# Designing a minibinder for a bacterial HU family DNA-binding protein

Target sequence: MNKSQLIDQIAGAAELSKADATRALDAITSTITSELANGGKVEIVGFGKFEAKQRAARTGRNPATGEPLEIAASVQPSFKAGKALKDACNQ

Starting binder: MNSKSSKKEREEKVERIARPSAPHLGEILTETLSRKGVSPEEIEKIVKIAKKAFIALAKIIAEALSS

In silico complex, binder last:
């Protein structure tokens, strides 16, 4: 599913114009992106939590040469579904 | 209780979760947009449509998670 298809489904289900569905989706995704980029988290009670997981810099090895290879620190965005949402999907 | 075979029942359950959660999303959006200098009138408009879109989005996400 791409962004355009998602917008169409949101517009239909929420009874919004495509323009309003686009504005809504962009506001939601940009807000989550901004909070995670600042090291924060977005928790929507009952639904789930978006958070940025920090991955420390570390030294690996070049498998071709065996020489040390530096692996930069990175940030891993993630979503953790709440129990109520998981239960609705499965049980 | 409810059967896993009913997509419609799953959507109804997810809406029950998403509807009370939408105000929390609205608070987050309001704070973020206010920090960016968006006018209170524009924030109100954006939050209103975002709450409706969130309920629809929650159903779409739940379907993806169940597959």
């Amino acid at each position: 599913m791409n962004k355009s298809q998602l917008i169409d489904q949101i517009a239909g289900a929420a009874e919004l114009s495509k323009a309003d569905a686009t504005r809504a989706l962009d506001a939601i995704t940009s807000t989550i992106t901004s909070e995670l980029a600042n090291g924060g988290k977005v928790e929507i009670v009952g639904f789930g939590k978006f958070e940025a997981k920090q991955r420390a810099a570390r030294t690996g090895r070049n498998p071709a040469t065996g020489e040390p290879l530096e692996i930069a620190a990175s940030v891993q965005p993630s979503f953790k579904a709440g129990k109520a949402l998981k239960d609705a999907c499965n049980q | 209780m409810n059967s896993k075979s009913s997509k419609k029942e799953r959507e109804e359950k997810v809406e029950r979760i998403a509807r009370p959660s939408a105000p929390h999303l609205g608070e987050i959006l309001t704070e973020t947009l206010s920090r960016k200098g968006v006018s209170p009138e524009e924030i109100e408009k954006i939050v209103k449509i975002a709450k409706k879109a969130f309920i629809a989005l929650a159903k779409i996400i739940a379907e993806a998670l169940s597959s």

All structures and binding outcomes here are predictions, and experiments might show otherwise.

## Step 1: R10Y and L29M

Problem: Is R10Y with L29M a predicted upgrade over the starting design for binding?

Solution: No, it's a predicted downgrade, so the start remains the working design. In the binder's first helix, R10 rests against target A88, and L29 against target A27 and T31. The variant cannot be placed reliably on the target, so its contacts cannot show which substitution is responsible.

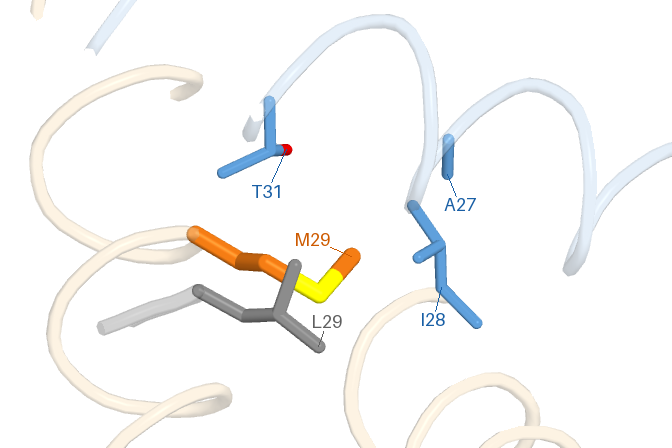
L29M beside target A27, I28 and T31, with the old side chain gray, the new one orange and target residues blue. Dashes in these pictures mark polar contacts in a single prediction; the text follows the consensus of the predictions, so the two can differ.

## Step 2: H24M, I46W and L57W

Problem: Is predicted binding preserved in the H24M, I46W and L57W variant?

Solution: No, it's predicted to be greatly reduced. Binder H24 grazes target V45, while in the second helix I46 grazes target R23 and A27, and L57 meets target L6. No dependable binding arrangement emerges afterward, perhaps because the tryptophans are too bulky.

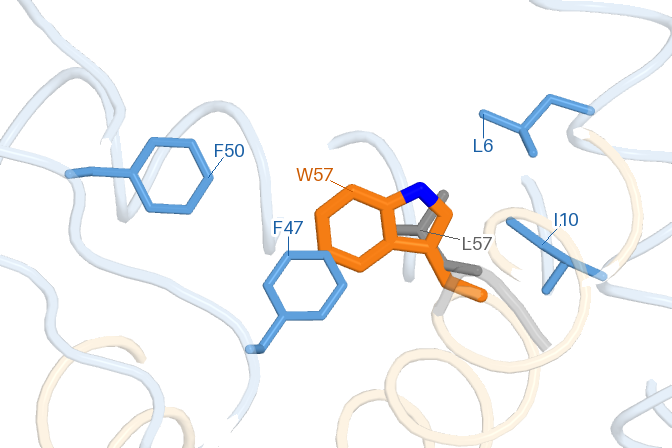
L57W with target L6, I10, F47 and F50.

## Step 3: I49H and F54I

Problem: Should I prioritize I49H with F54I when choosing which binders to make?

Solution: No, deprioritize it; predicted binding falls sharply. Binder I49 nestles among target L16, D20, R23 and A24, and binder F54 lies against target I44 and F47. The variant's placement is uncertain. A more polar histidine and the loss of an aromatic ring could each weaken this packing.

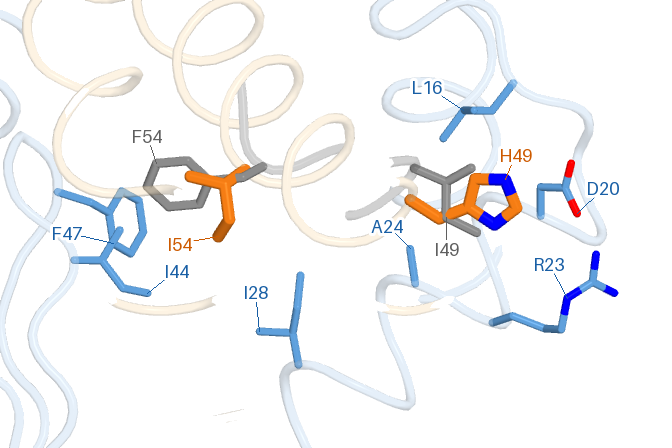
I49H and F54I with target L16, D20, R23, A24, I44 and F47.

## Step 4: S21V and E42R

Problem: Is S21V with E42R expected to be affinity-enhancing or affinity-reducing?

Solution: It is expected to be strongly reducing. Binder S21 hydrogen-bonds to the backbone of target V45, and binder E42 sits at the edge of target R23. The variant finds no convincing fit. Valine replaces the hydroxyl with branched bulk, and arginine may repel target R23.

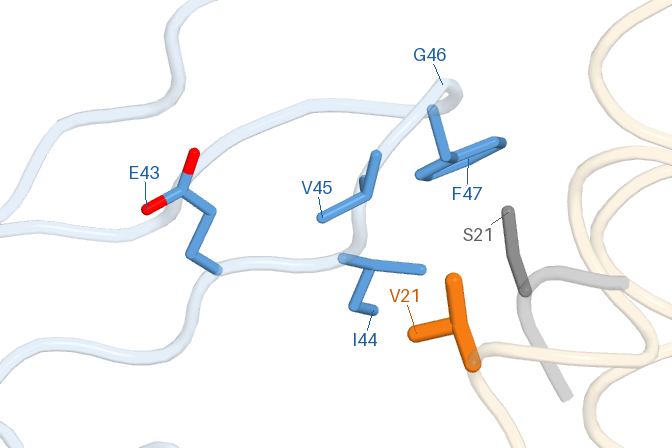
S21V beside target I44, V45, G46 and F47.

## Step 5: E11D and K45E

Problem: Do E11D and K45E give better predicted affinity than the working design has?

Solution: Yes, predicted affinity is better, and both are carried forward. Binder K45, in the second helix, has no lasting target contact, whereas E45 forms a salt bridge with target R23. Binder position 11 stays off the target either way. The charge reversal is therefore the likelier cause, though it is not tested alone.

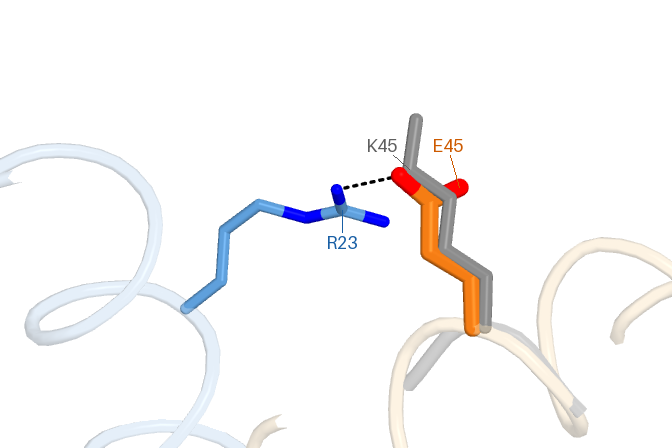
K45E with target R23.

## Step 6: K13G, V14R and I60F

Problem: Are K13G, V14R and I60F a predicted upgrade over the working design?

Solution: No, they are a large downgrade in predicted binding. Binder K13 leans on target A88 and Q91, hydrogen-bonding to the latter. Binder V14 brushes target L85 and A88, and binder I60 meets target M1, L6 and Q9. No reliable complex results. Glycine may loosen the first helix, arginine brings charge to a nonpolar patch, and phenylalanine may crowd its neighbors.

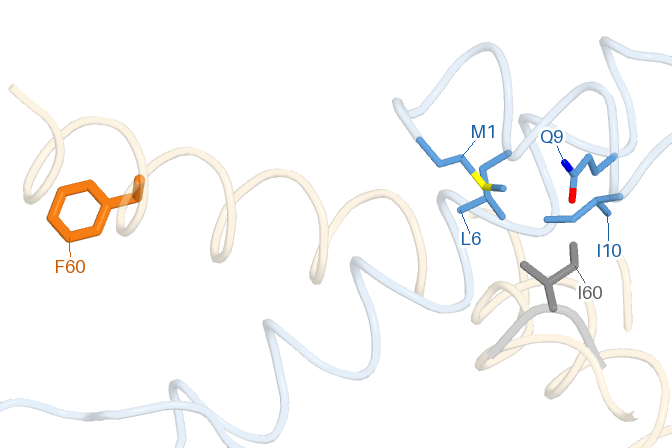
I60F, laid onto the earlier design's pose, with target M1, L6, Q9 and I10.

## Step 7: I17L and L29I

Problem: Is predicted binding preserved with I17L and L29I?

Solution: No, modelled binding is much reduced. Binder I17 sits against target G46, F47 and A84, and binder L29 against target A27, I28 and T31. The variant has no clear position on the target. Both substitutions keep size and hydrophobicity, which suggests that branching matters at one or both sites.

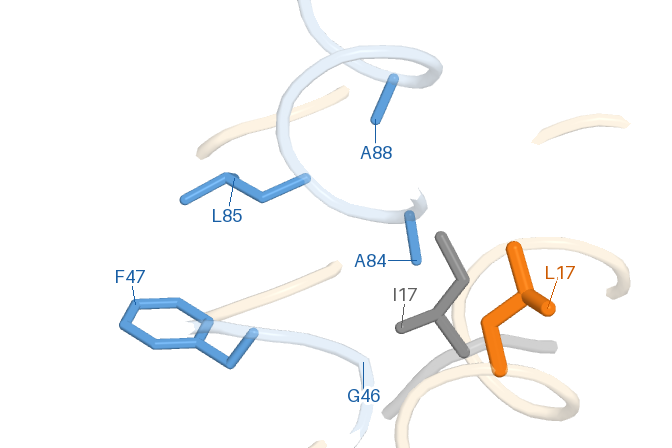
I17L among target G46, F47, A84, L85 and A88.

## Step 8: S21T, H24Q and F54L

Problem: Should I prioritize a binder carrying S21T, H24Q and F54L?

Solution: No, deprioritize it; computed binding falls steeply. Binder S21 and H24 both engage target V45, while binder F54 covers target I44 and F47. The new contacts cannot be established. Threonine keeps a hydroxyl, but its extra methyl may not fit, and losing either ring could also cost packing.

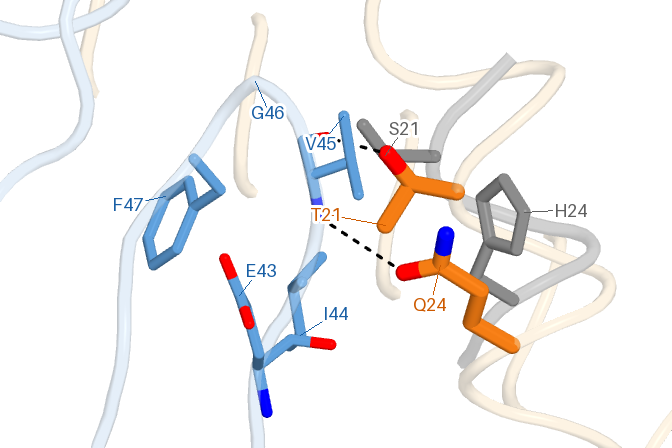
S21T and H24Q near target I44, V45, G46 and F47.

## Step 9: I61K and A62I

Problem: Are I61K and A62I expected to enhance or reduce affinity?

Solution: They are expected to reduce it greatly. Late in the binder's second helix, I61 skims target F47, and A62 skims target L85 and C89. The variant lacks a trustworthy placement. These nonpolar surroundings probably suit a charged lysine poorly, and isoleucine may need more room than alanine leaves.

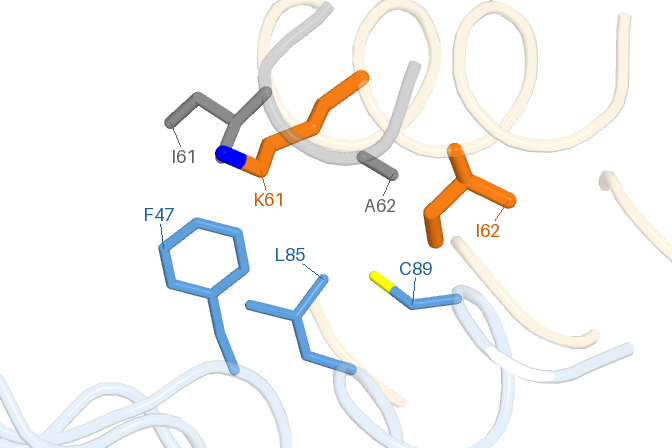
I61K and A62I with target F47, L85 and C89.

## Step 10: S21A, K51E and A56P

Problem: Do S21A, K51E and A56P give better predicted affinity than the working design has?

Solution: Yes, predicted affinity is far better, and all three join the working design. Binder A56 only grazes target I10, A13 and A14, whereas the proline ring settles against them. Binder A21 gives up serine's hydrogen bond and lightly touches target I44, V45 and F47. Binder position 51 has no stable contact before or after.

Elsewhere, binder L25 and I28 gain packing against target I44, as does binder I49 against target R23. Binder L29 loses target A27, and binder L57 loses target L6. Proline usually strains a helix, but here it may fill a hollow while the small alanine lets the first helix settle. No substitution can be credited alone.

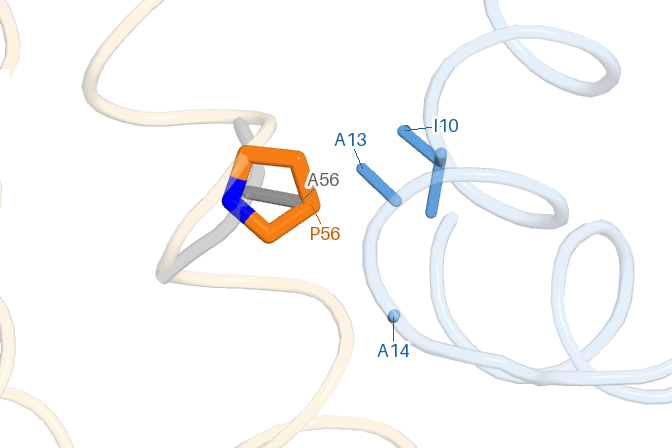
A56P with target I10, A13 and A14.

## Step 11: R35I and A53D

Problem: Is R35I with A53D a predicted upgrade for binding?

Solution: No, it's predicted to be a major downgrade. R35I removes the salt bridge to target E35. Binder A53 lightly touches target I10, A14, L16 and A24, while D53 presses on target I10, probably burying a charge unfavorably. Binder L57 regains target L6, but binder I28 loses target I44. Target R23 also loses its packing with binder I49 and a salt bridge with binder E42.

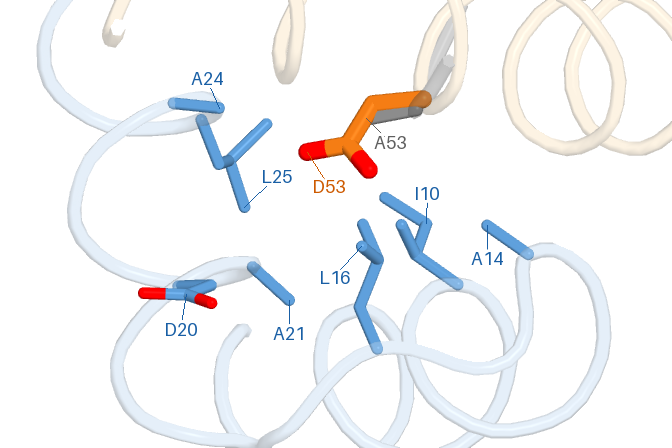
A53D among target I10, A14, L16, D20 and A24.

## Step 12: T32I, I49A and F54L

Problem: Is predicted binding preserved in the T32I, I49A and F54L variant?

Solution: No, it's predicted to be reduced. Binder I32 keeps target T31 and adds target E35, but binder A49 retains only target L16, and binder L54 no longer holds target I44 or F47. Binder L57 also loses target I10 and I28. New packing between binder I46 and target R23, and a hydrogen bond from binder S66 to the target C89 backbone, apparently fail to offset the smaller side chains.

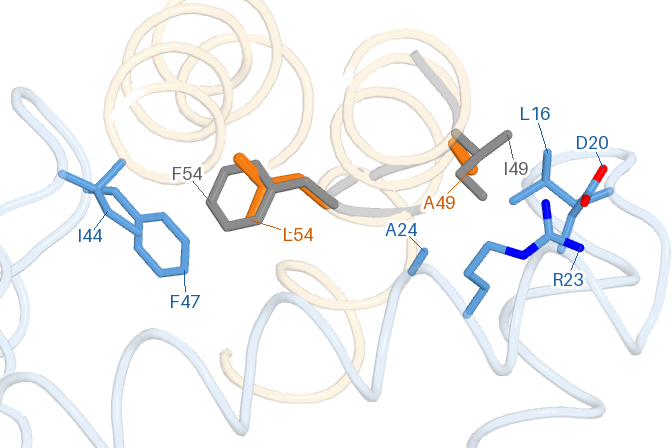
I49A and F54L with target L16, D20, R23, A24, I44 and F47.

## Step 13: L25N and L57E

Problem: Should I prioritize L25N with L57E?

Solution: No, deprioritize it; predicted binding drops heavily. Binder L25 contacts target I28 and I44, and binder L57 contacts target I10 and I28. The variant has no well-defined complex, plausibly because an amide and a carboxylate are poor partners for these isoleucines.

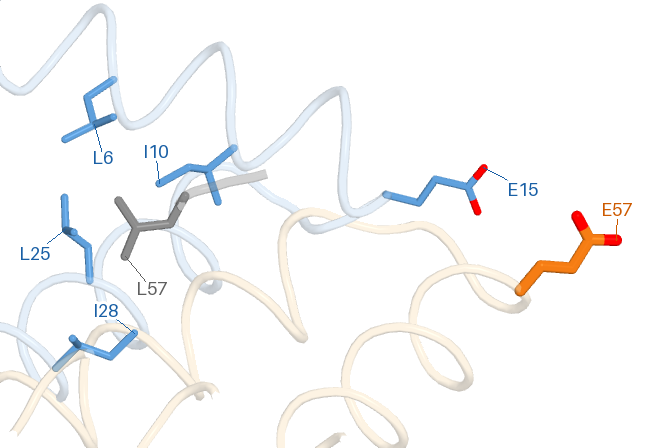
L57E, overlaid on the earlier design's pose, with target L6, I10, L25 and I28.

## Step 14: R35Q and F54Y

Problem: Is R35Q with F54Y expected to be affinity-enhancing or affinity-reducing?

Solution: It is expected to be strongly reducing. Neutral binder Q35 loses the salt bridge to target E35. Binder Y54 keeps target I44 but loses target F47, perhaps to accommodate its hydroxyl. Binder H24 gains contact with target I44 and a hydrogen bond to the target V45 backbone, and binder K36 bonds to target S34. However, binder L25 and I28 leave target I44, and binder L65 leaves target C89.

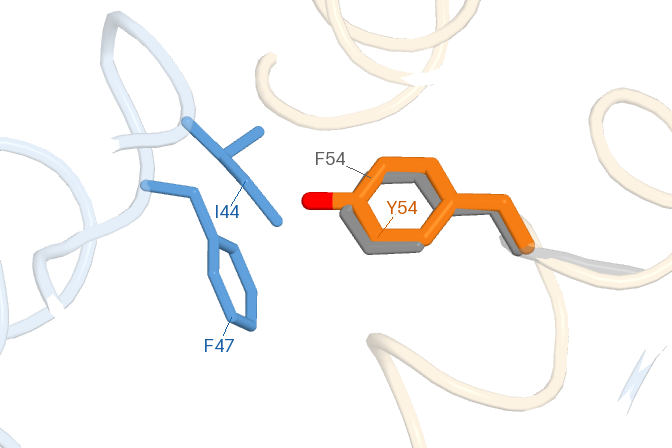
F54Y with target I44 and F47.

## Step 15: A21Y and I49V

Problem: Do A21Y and I49V give better predicted affinity than the working design has?

Solution: No, predicted affinity is far poorer. Binder Y21 lies against target V45 and G46, and the shorter binder V49 no longer reaches target R23. Binder A50 gains target A24 and binder L57 gains target L6, but binder I17 loses target F47, and binder L25 and I28 lose target I44. Tyrosine may be wedging the first helix away.

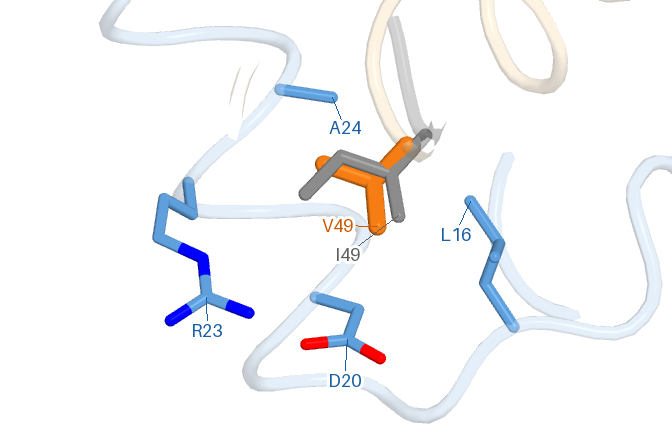
I49V with target L16, D20, R23 and A24.

## Step 16: I17Q, R35W and K36M

Problem: Are I17Q, R35W and K36M a predicted upgrade for binding?

Solution: No, they are a large predicted downgrade. Polar binder Q17 keeps target A84 but loses target F47, and binder W35 cannot form the salt bridge to target E35. Binder K36 brushes target S30 and S34, and M36 only the latter. Binder L25 and I28 also slip off target I44, and binder P56 off target A14. Lost packing and lost charge pairing probably both contribute.

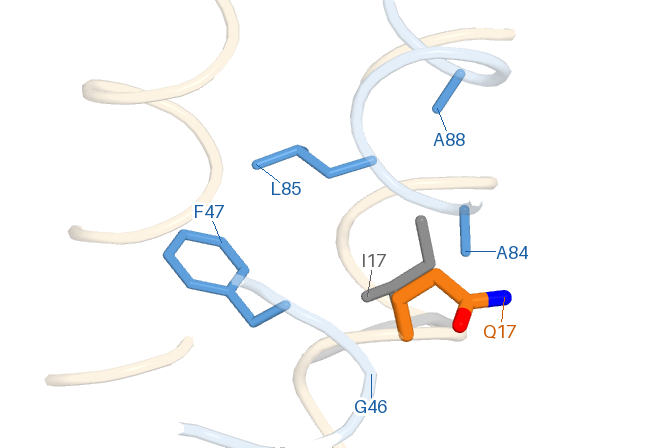
I17Q among target G46, F47, A84, L85 and A88.

## Step 17: S6K and T32N

Problem: Is predicted binding preserved with S6K and T32N?

Solution: It is predicted to be preserved and improved, and both are kept. Binder N32 maintains threonine's packing against target T31 and adds a hydrogen bond to it. Binder S6 grazes target Q91, whereas K6 has no lasting contact. The new hydrogen bond is the likelier explanation, although the substitutions are not separated.

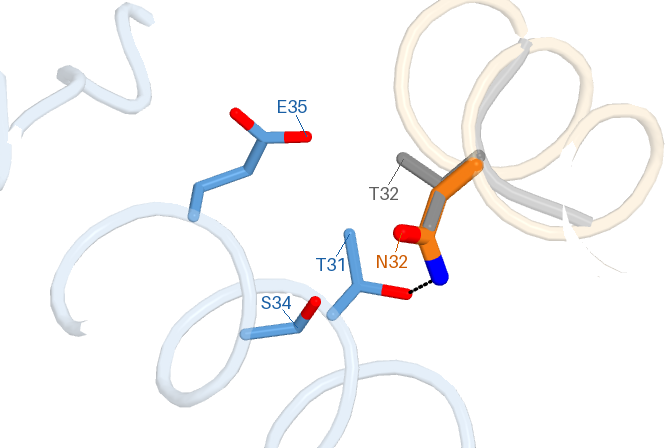
T32N with target T31, S34 and E35.

## The resulting design

The best design carries S6K, E11D, S21A, T32N, K45E, K51E and A56P. It has a confidently modelled interface and is predicted to bind far better than the start.

Final binder: MNSKSKKKERDEKVERIARPAAPHLGEILTENLSRKGVSPEEIEEIVKIAEKAFIPLAKIIAEALSS

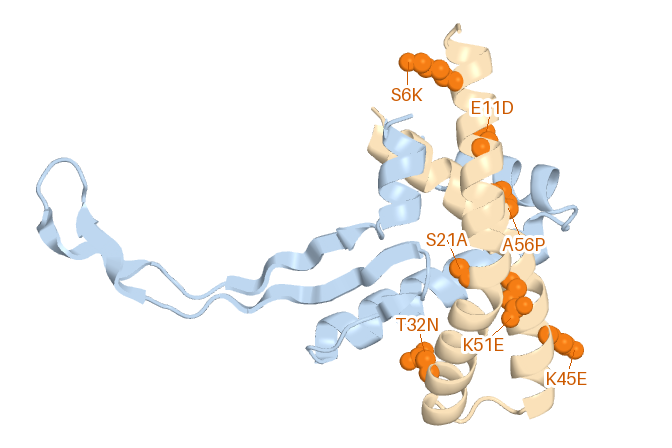
The final complex, with the target pale blue, the binder pale orange and side chains that differ from the start as orange spheres.

## What this target wants from a binder

The predictions favor a closely fitted hydrophobic face across both binder helices, though grouped substitutions make each position's preference an inference. Binder I17 and the ring of F54 cover target F47, and binder L25, I28 and F54 gather around target I44. Binder I49 spans target L16, D20, R23 and A24, while binder P56 and L57 meet target I10. Binder position 21 does best when small, as alanine.

Around this face, the predictions favor matched polar partners: binder E42 and E45 for target R23, binder R35 for target E35, and binder N32 for target T31.

On the binder, they argue against charge at 53, 57 or 61, polar residues at 17 or 25, extra bulk at 21, shorter side chains at 49, and replacing R35 or F54. Even conservative exchanges within the hydrophobic face can be costly to predicted binding.